# A minibinder against ribosomal protein bS16

An arginine on one helix of the target, small ribosomal subunit protein bS16, sits where hydrophobic and acidic side chains of a 94-residue minibinder meet. All structures and binding effects here are computed, and the predictions may be mistaken.

Target sequence: MAAKIRLQRHGSKKRPFYFIVVADARSPRDGKFIQKLGTYNPLTIPATIELDRQKALEWLNKGATPTDTVRRILSFKGVLYLKHLLRGVKLGLFDEAAAMQKFTAWSAEHDEQIKKRTAKAIEERKAKRRVASAAPRRAAAPREESAPNATAEGNSE

Starting binder: MSHRELVRALARFLRELAEEYPYMSKEEIYEAFDEFLDELGVSPEQLYDMEEAALEVILIMHYEDLLPEGPQEVAEIAALFLEFLQEKMEEAEQ

Modelled complex:
């Protein structure tokens, strides 16, 4: 059986809500699944992710393949980092206690960065809304973009 | 079209639309969505792929600062885009 970790749509038409699920690759996207790992609400600011990290990690170790979007969720929630740390324990680079201290530190810093970005985004929106309500709409000239890759280059094993 | 190509195209589109968004009616926004899908040649069986791309764009916008302009506006437009896609999927099933 080829297991996938993917998003399954729930909620209503105007308020979509997603389950993060393990399912057979051949199952319809919104059909039966093997296990629910969590939820993704794309409509909150910031978007809300609830995830059972331990079960997600267990399925990754069994060879379940996440979609690209789910992989980004797993990276964001630290599952991929935890996997990396536990491999370090297996290789004797440090013990489990040290690995969990590293993960806890990462998680605390990660949470603070999200708060900072969210607060910055809220303030930028307020400033932009004040300008938009004060000035008439105008066509913006296209800007040249040297767009960097949206995804940081990452190797996952 | 690959998932990464859809994500990139959608992110660019939503950024450009965000500049006009405060001055557009819902009908005008939906027309822009239709034009976007037509320009990309998105067929009805690719609507699920486009939905997946939209969900990733929302993650990028909130957590990676890759869309620096008005993440609240982009989130609002992305929510309308998800609704629009659902309507398109329902039409395709009929």
């Amino acid at each position: 059986m080829a297991a996938k970790i993917r998003l399954q749509r729930h909620g209503s038409k105007k308020r979509p809500f997603y389950f993060i699920v393990v399912a057979d690759a051949r199952s319809p996207r919104d059909g039966k699944f093997i296990q629910k790992l969590g939820t993704y609400n794309p409509l909150t600011i910031p978007a809300t992710i609830e995830l059972d990290r331990q079960k997600a990690l267990e399925w990754l170790n069994k060879g379940a393949t996440p979609t690209d979007t789910v992989r980004r969720i797993l990276s964001f929630k630290g599952v991929l980092y935890l996997k990396h740390l536990l491999r370090g324990v297996k290789l004797g680079l440090f013990d489990e206690a040290a690995a969990m201290q590293k993960f806890t530190a990462w998680s605390a810093e990660h949470d603070e960065q999200i708060k900072k970005r969210t607060a910055k985004a809220i303030e930028e929106r307020k400033a932009k809304r004040r300008v938009a309500s004060a000035a008439p709409r105008r066509a913006a000239a296209p800007r040249e973009e040297s767009a960097p890759n949206a995804t940081a280059e990452g190797n996952s094993e | 079209m690959s998932h990464r190509e859809l994500v990139r195209a959608l992110a660019r589109f939503l950024r450009e639309l965000a500049e006009e968004y405060p001055y557009m009616s819902k009908e005008e926004i939906y027309e822009a969505f239709d034009e976007f899908l037509d320009e990309l040649g998105v067929s009805p069986e690719q609507l699920y792929d486009m939905e997946e791309a939209a969900l990733e764009v929302i993650l990028i916008m909130h957590y990676e600062d890759l869309l620096p302009e008005g993440p609240q506006e982009v989130a609002e437009i992305a929510a309308l885009f998800l609704e629009f896609l659902q309507e398109k999927m329902e039409e395709a099933e009929q």

That arginine is target Arg72. Binder helix 3 runs past it and across the target's strands, while helix 4 lies along neighbouring loops. Each mutant is made from the current lead, initially the starting binder, and compared with it.

## Helix 3 and its flanking contacts

E64P replaces a binder glutamate that forms a salt bridge with target Arg72. This variant is predicted to engage the target less strongly than the current lead. The proline rests against target Arg117 and the pose shifts, probably reflecting the lost charge pair and proline's poor fit in a helix.

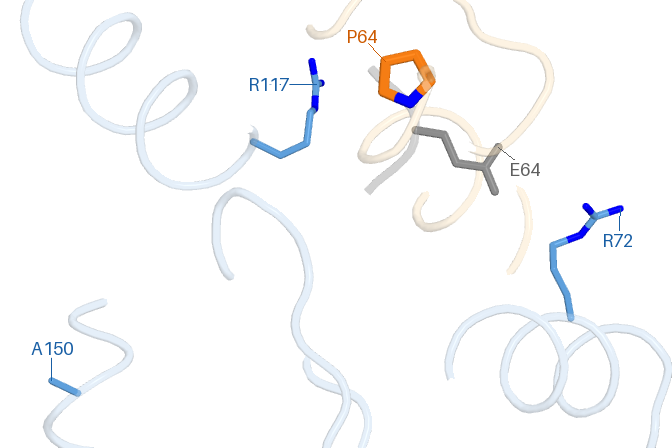
E64P is shown near target Arg72 and Arg117, with the old side chain gray, the new one orange and target residues blue. Here and below, any dashes link polar atoms that lie close in one sampled model; the description keeps to bonds found in a majority of the models.

The next mutant combines E52H, I60M and E90Q. Binder Glu52 hydrogen-bonds to target Thr67 and Thr69, Ile60 contacts target Arg72, and Glu90 pairs with target Lys13. With these changes, the modelled binder holds the target far less firmly. Methionine keeps the Arg72 contact, glutamine has no stable partner, and histidine meets Leu7 but retains only the backbone bond to Thr69. The lost threonine bonds are a plausible cause, though not an isolated one.

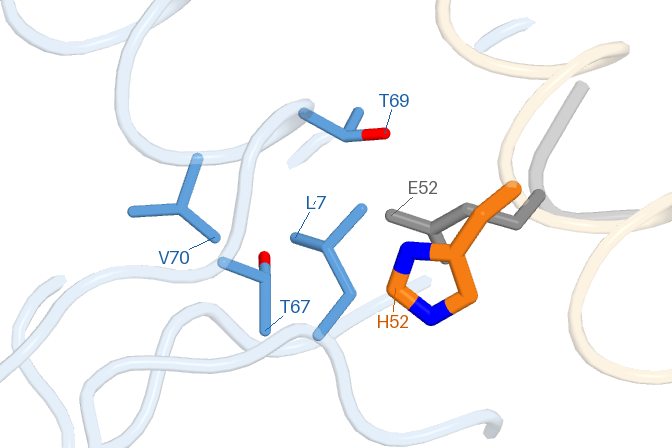
E52H is shown with target Leu7, Thr67 and Thr69.

E90Y alone replaces the glutamate paired with target Lys13. It leaves predicted binding about the same. The tyrosine makes no lasting contact, so this salt bridge appears dispensable.

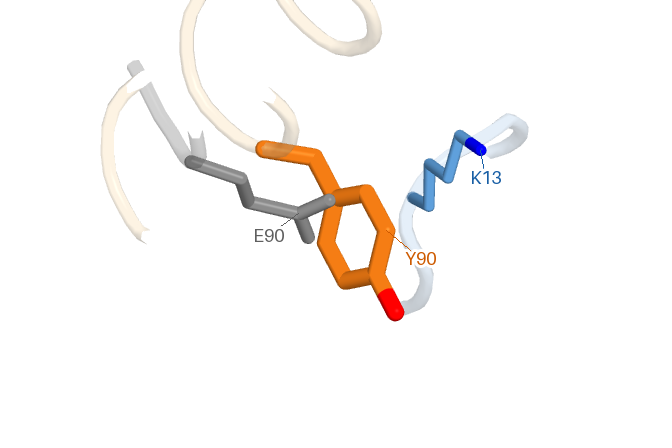
E90Y is shown with target Lys13.

R4G, A18W and L59W come together. Binder Arg4 grazes target Asp68, Ala18 has no steady partner, and Leu59 nestles among target Tyr40, Ile49, Arg72 and Ile73. For predicted binding, the set is strongly detrimental. Gly4 makes no contact and Trp18 brushes target Lys128. Trp59 also reaches target Phe76, but the pose shifts and binder Glu52 loses its threonine bonds, suggesting that the ring may be too bulky.

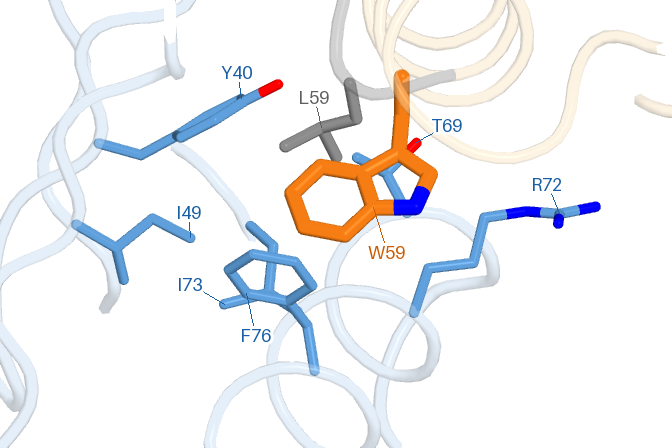
L59W is shown with target Tyr40, Ile49, Arg72, Ile73 and Phe76.

E51T, L59F and E64H alter the same leucine, the Glu64 bridge, and binder Glu51, which pairs with target Arg9 and Arg29 and hydrogen-bonds to target Tyr18. This mutant is expected to engage the target much less strongly. Thr51 and His64 make only glancing contacts, while Phe59 reaches target Phe76 but no longer packs against Tyr40. Lost charge pairs and aromatic bulk could both contribute.

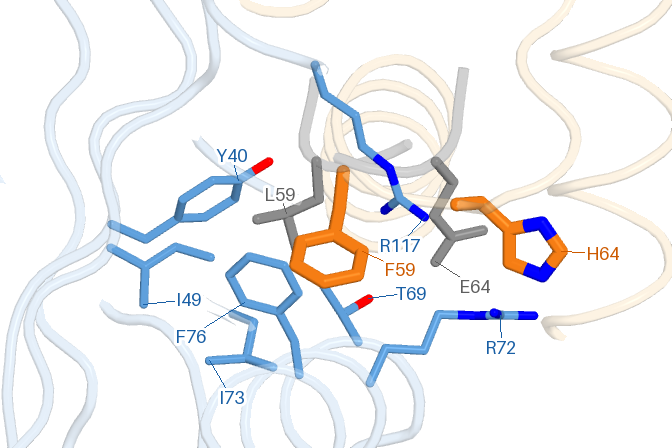
L59F and E64H are shown with target Tyr40, Arg72, Phe76 and Arg117.

Y21D, E64D and D65Q affect binder Tyr21, which has no regular contact, the Glu64 bridge, and Asp65, which lies against target Arg117. With them, the computed hold on the target is less firm. Asp21 skims target Ala139, Gln65 keeps the Arg117 contact, and the pose shifts. Asp64 only grazes Arg72, so an acid may need glutamate's length here.

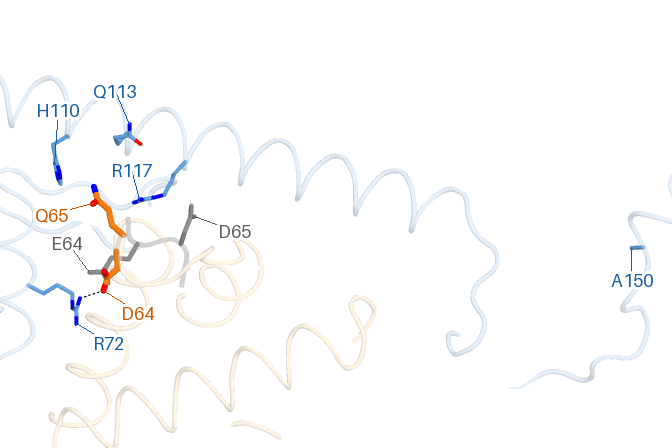
E64D and D65Q are shown with target Arg72 and Arg117.

## Helix 4 and the target's strands

A79E replaces a binder alanine that lightly touches target Leu43. The change hurts predicted binding. Glutamate presses against Leu43, the pose shifts, and helix 4 loses contact with target Pro16 and Ala121. A charged group probably suits this nonpolar spot poorly.

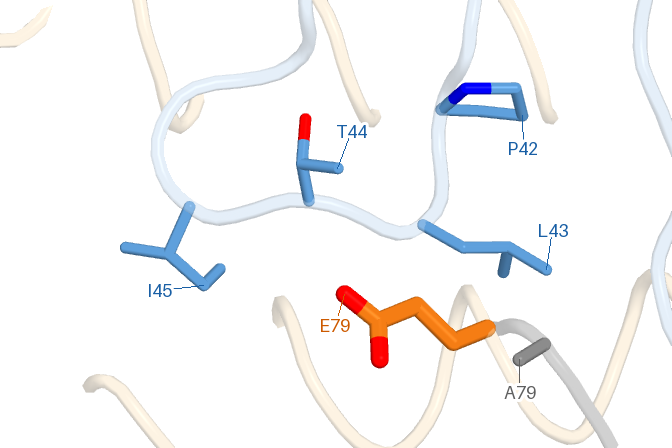
A79E is shown with target Pro42, Leu43 and Ile45.

The next mutant carries Y48L, L55I and Q72E. Binder Tyr48 lies against target Arg29; Leu55 sits among target Leu7, Tyr18, Tyr40 and Pro42; and binder Gln72 touches target Ile45 and Arg125. The combination is predicted to be highly detrimental. Leu48 keeps Arg29, Glu72 keeps only Ile45, and Ile55 trades Pro42 for target Thr69. Isoleucine's branching near the backbone may fit less well, although the other changes could share the blame.

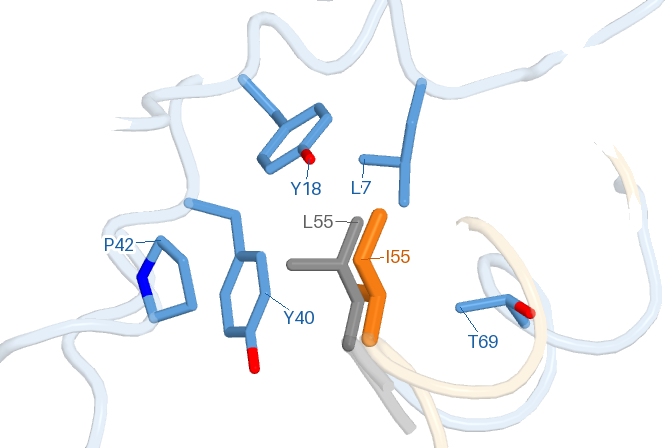
L55I is shown with target Leu7, Tyr18, Tyr40, Pro42 and Thr69.

Y48E, L55E and E87D alter the same tyrosine and leucine, plus binder Glu87, which touches target Lys13. The modelled variant engages the target far less strongly. Asp87 gains a salt bridge to Lys13, but Glu48 has no stable partner and Glu55 stops packing against Tyr40 and Pro42. Placing a charge in this hydrophobic patch is likely costly.

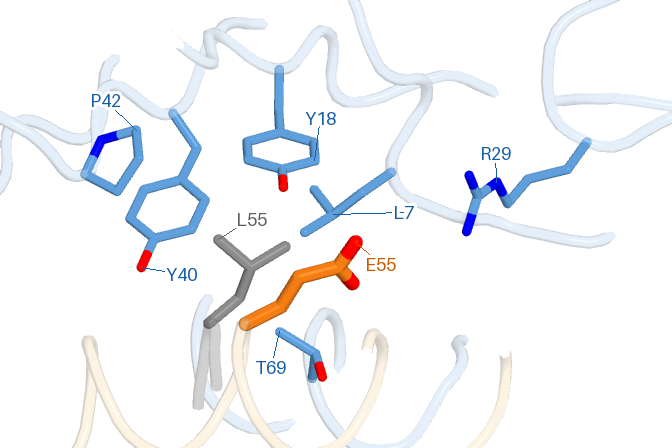
L55E is shown with target Leu7, Tyr18, Tyr40 and Pro42.

L82A shortens a binder leucine that rests on target Pro16. With this single change, the binder is predicted to hold the target much less firmly. Alanine loses that contact, and binder Gln86 and Glu90 lose theirs with target Lys13. The leucine seems to anchor helix 4.

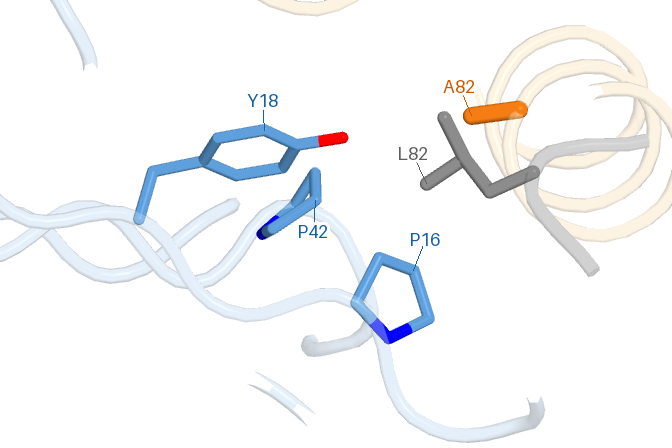
L82A is shown with target Pro16, Tyr18 and Pro42.

R4Y, E51A and E90R replace the binder residues that meet target Asp68, the Arg9–Tyr18–Arg29 cluster and Lys13, respectively. Together they severely hurt predicted binding. No reliable pose emerges, so contacts cannot explain the result.

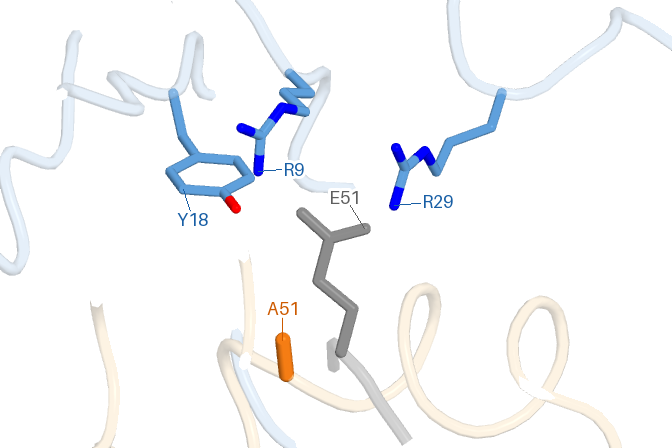
E51A, laid onto the earlier design's pose, is shown with target Arg9, Tyr18 and Arg29.

E51R alone reverses the charge facing that cluster. As far as predicted binding goes, it is about neutral. The arginine stays against target Tyr18 and forms a salt bridge with target Asp30. A long side chain that finds a charged partner may matter more than the sign of its charge.

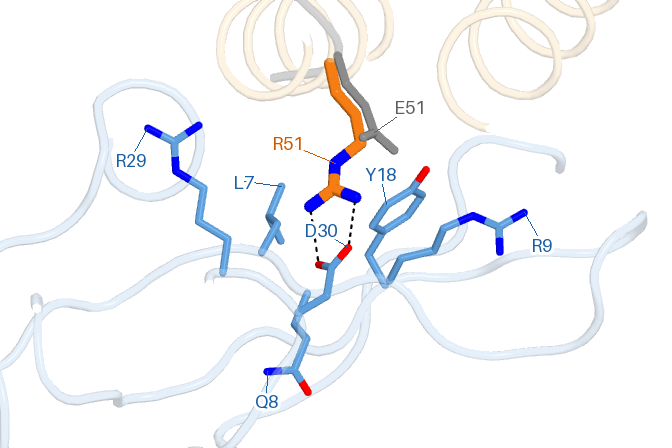
E51R is shown with target Arg9, Tyr18, Arg29 and Asp30.

## Helix 1

R15E replaces a binder arginine with no steady target contact. The variant is expected to engage the target about as strongly as the current lead. Glutamate also finds no partner, consistent with a position outside the interface.

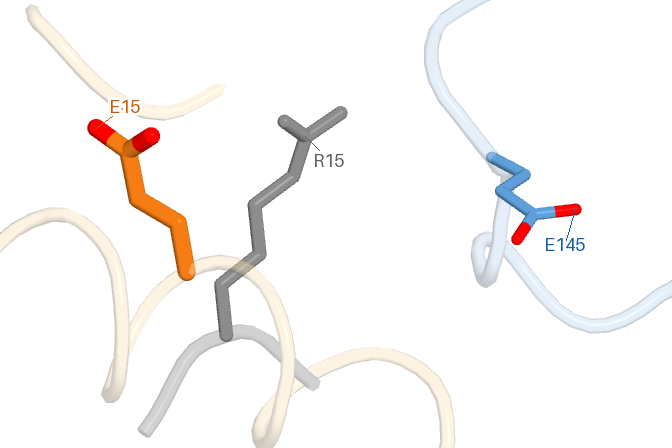
R15E is shown with target Glu145.

E20D shortens a binder glutamate that brushes target Arg138. With it, the modelled binder holds the target about as firmly. Aspartate drops the contact, which probably contributes little. The starting binder remains the current lead.

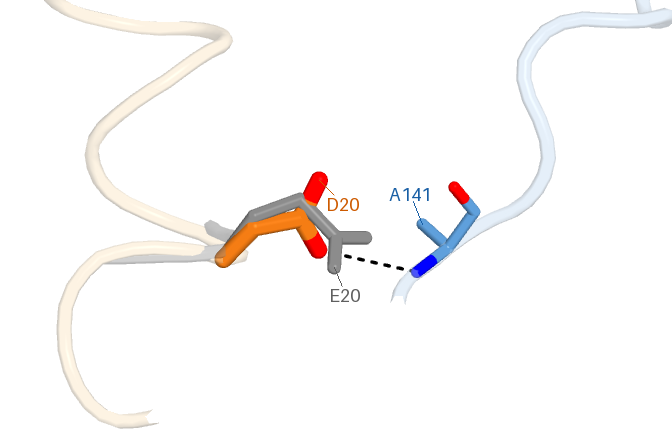
E20D is shown with target Ala141, the old binder laid onto the new pose.

## The ends of helix 3

Y48Q replaces the binder tyrosine lying against target Arg29. It helps predicted binding, and this mutant becomes the current lead. Glutamine keeps the Arg29 contact and no new one appears, so the contacts do not explain the gain.

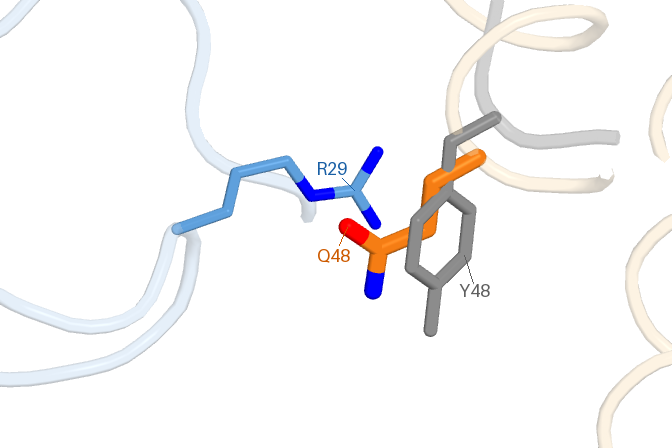
Y48Q is shown with target Arg29.

H62Q, Y63Q and A78V are added to that lead. Binder His62 and Tyr63 both touch target Pro46 and hydrogen-bond to the backbone of target Ala47. Tyr63 also meets target Phe76, Ile114 and Arg117, while binder Ala78 grazes target Leu43. The set is predicted to be beneficial and is carried forward. Both glutamines give up Ala47, but Gln62 gains a backbone bond to Arg117, and Gln63 hydrogen-bonds to Arg72 while staying against Phe76. Val78 packs more fully against Leu43. The new polar bonds and added nonpolar contact may both help, but no change is isolated.

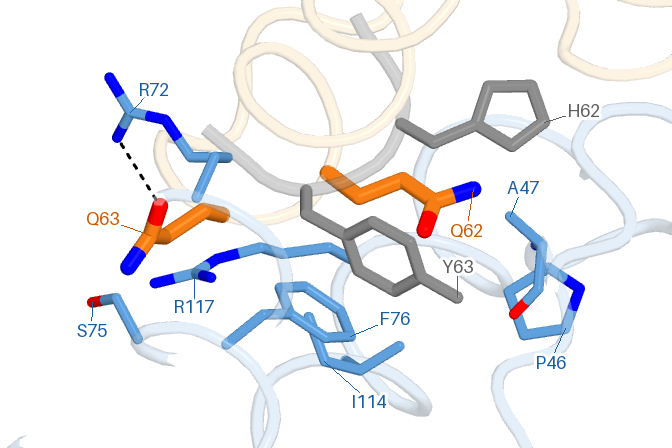
Y63Q and H62Q are shown with target Pro46, Ala47, Arg72, Phe76 and Arg117.

## The final complex

The best design carries Y48Q, H62Q, Y63Q and A78V. It is predicted to bind far better than the starting binder, with a confidently modelled interface.

Final binder: MSHRELVRALARFLRELAEEYPYMSKEEIYEAFDEFLDELGVSPEQLQDMEEAALEVILIMQQEDLLPEGPQEVAEIVALFLEFLQEKMEEAEQ

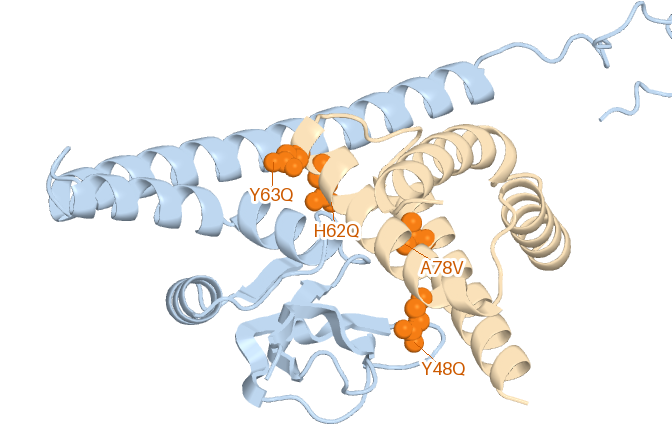
The whole final complex is shown with the target pale blue, the binder pale orange and the changed side chains as orange spheres.

## What bS16 wants from a binder

The predictions favor leucine at binder position 82, against target Pro16. They also favor it at 55, on the target's Leu7–Tyr18–Tyr40 patch, and at 59, beside target Ile49 and Ile73, although these two are tested only in combinations.

Around this core, they favor binder Glu64 within reach of target Arg72, Glu52 beside target Thr69, and a long charged residue at 51 against target Tyr18. Glutamine is preferred at 48, and Gln62, Gln63 and Val78 are favored as a set. Binder positions 15, 20 and 90 tolerate the single changes tried.

The predictions argue against shrinking Leu82, placing proline at 64 or adding an acid at 79. Less directly, they disfavor aromatic bulk at 59, isoleucine or glutamate at 55, and short side chains at 51.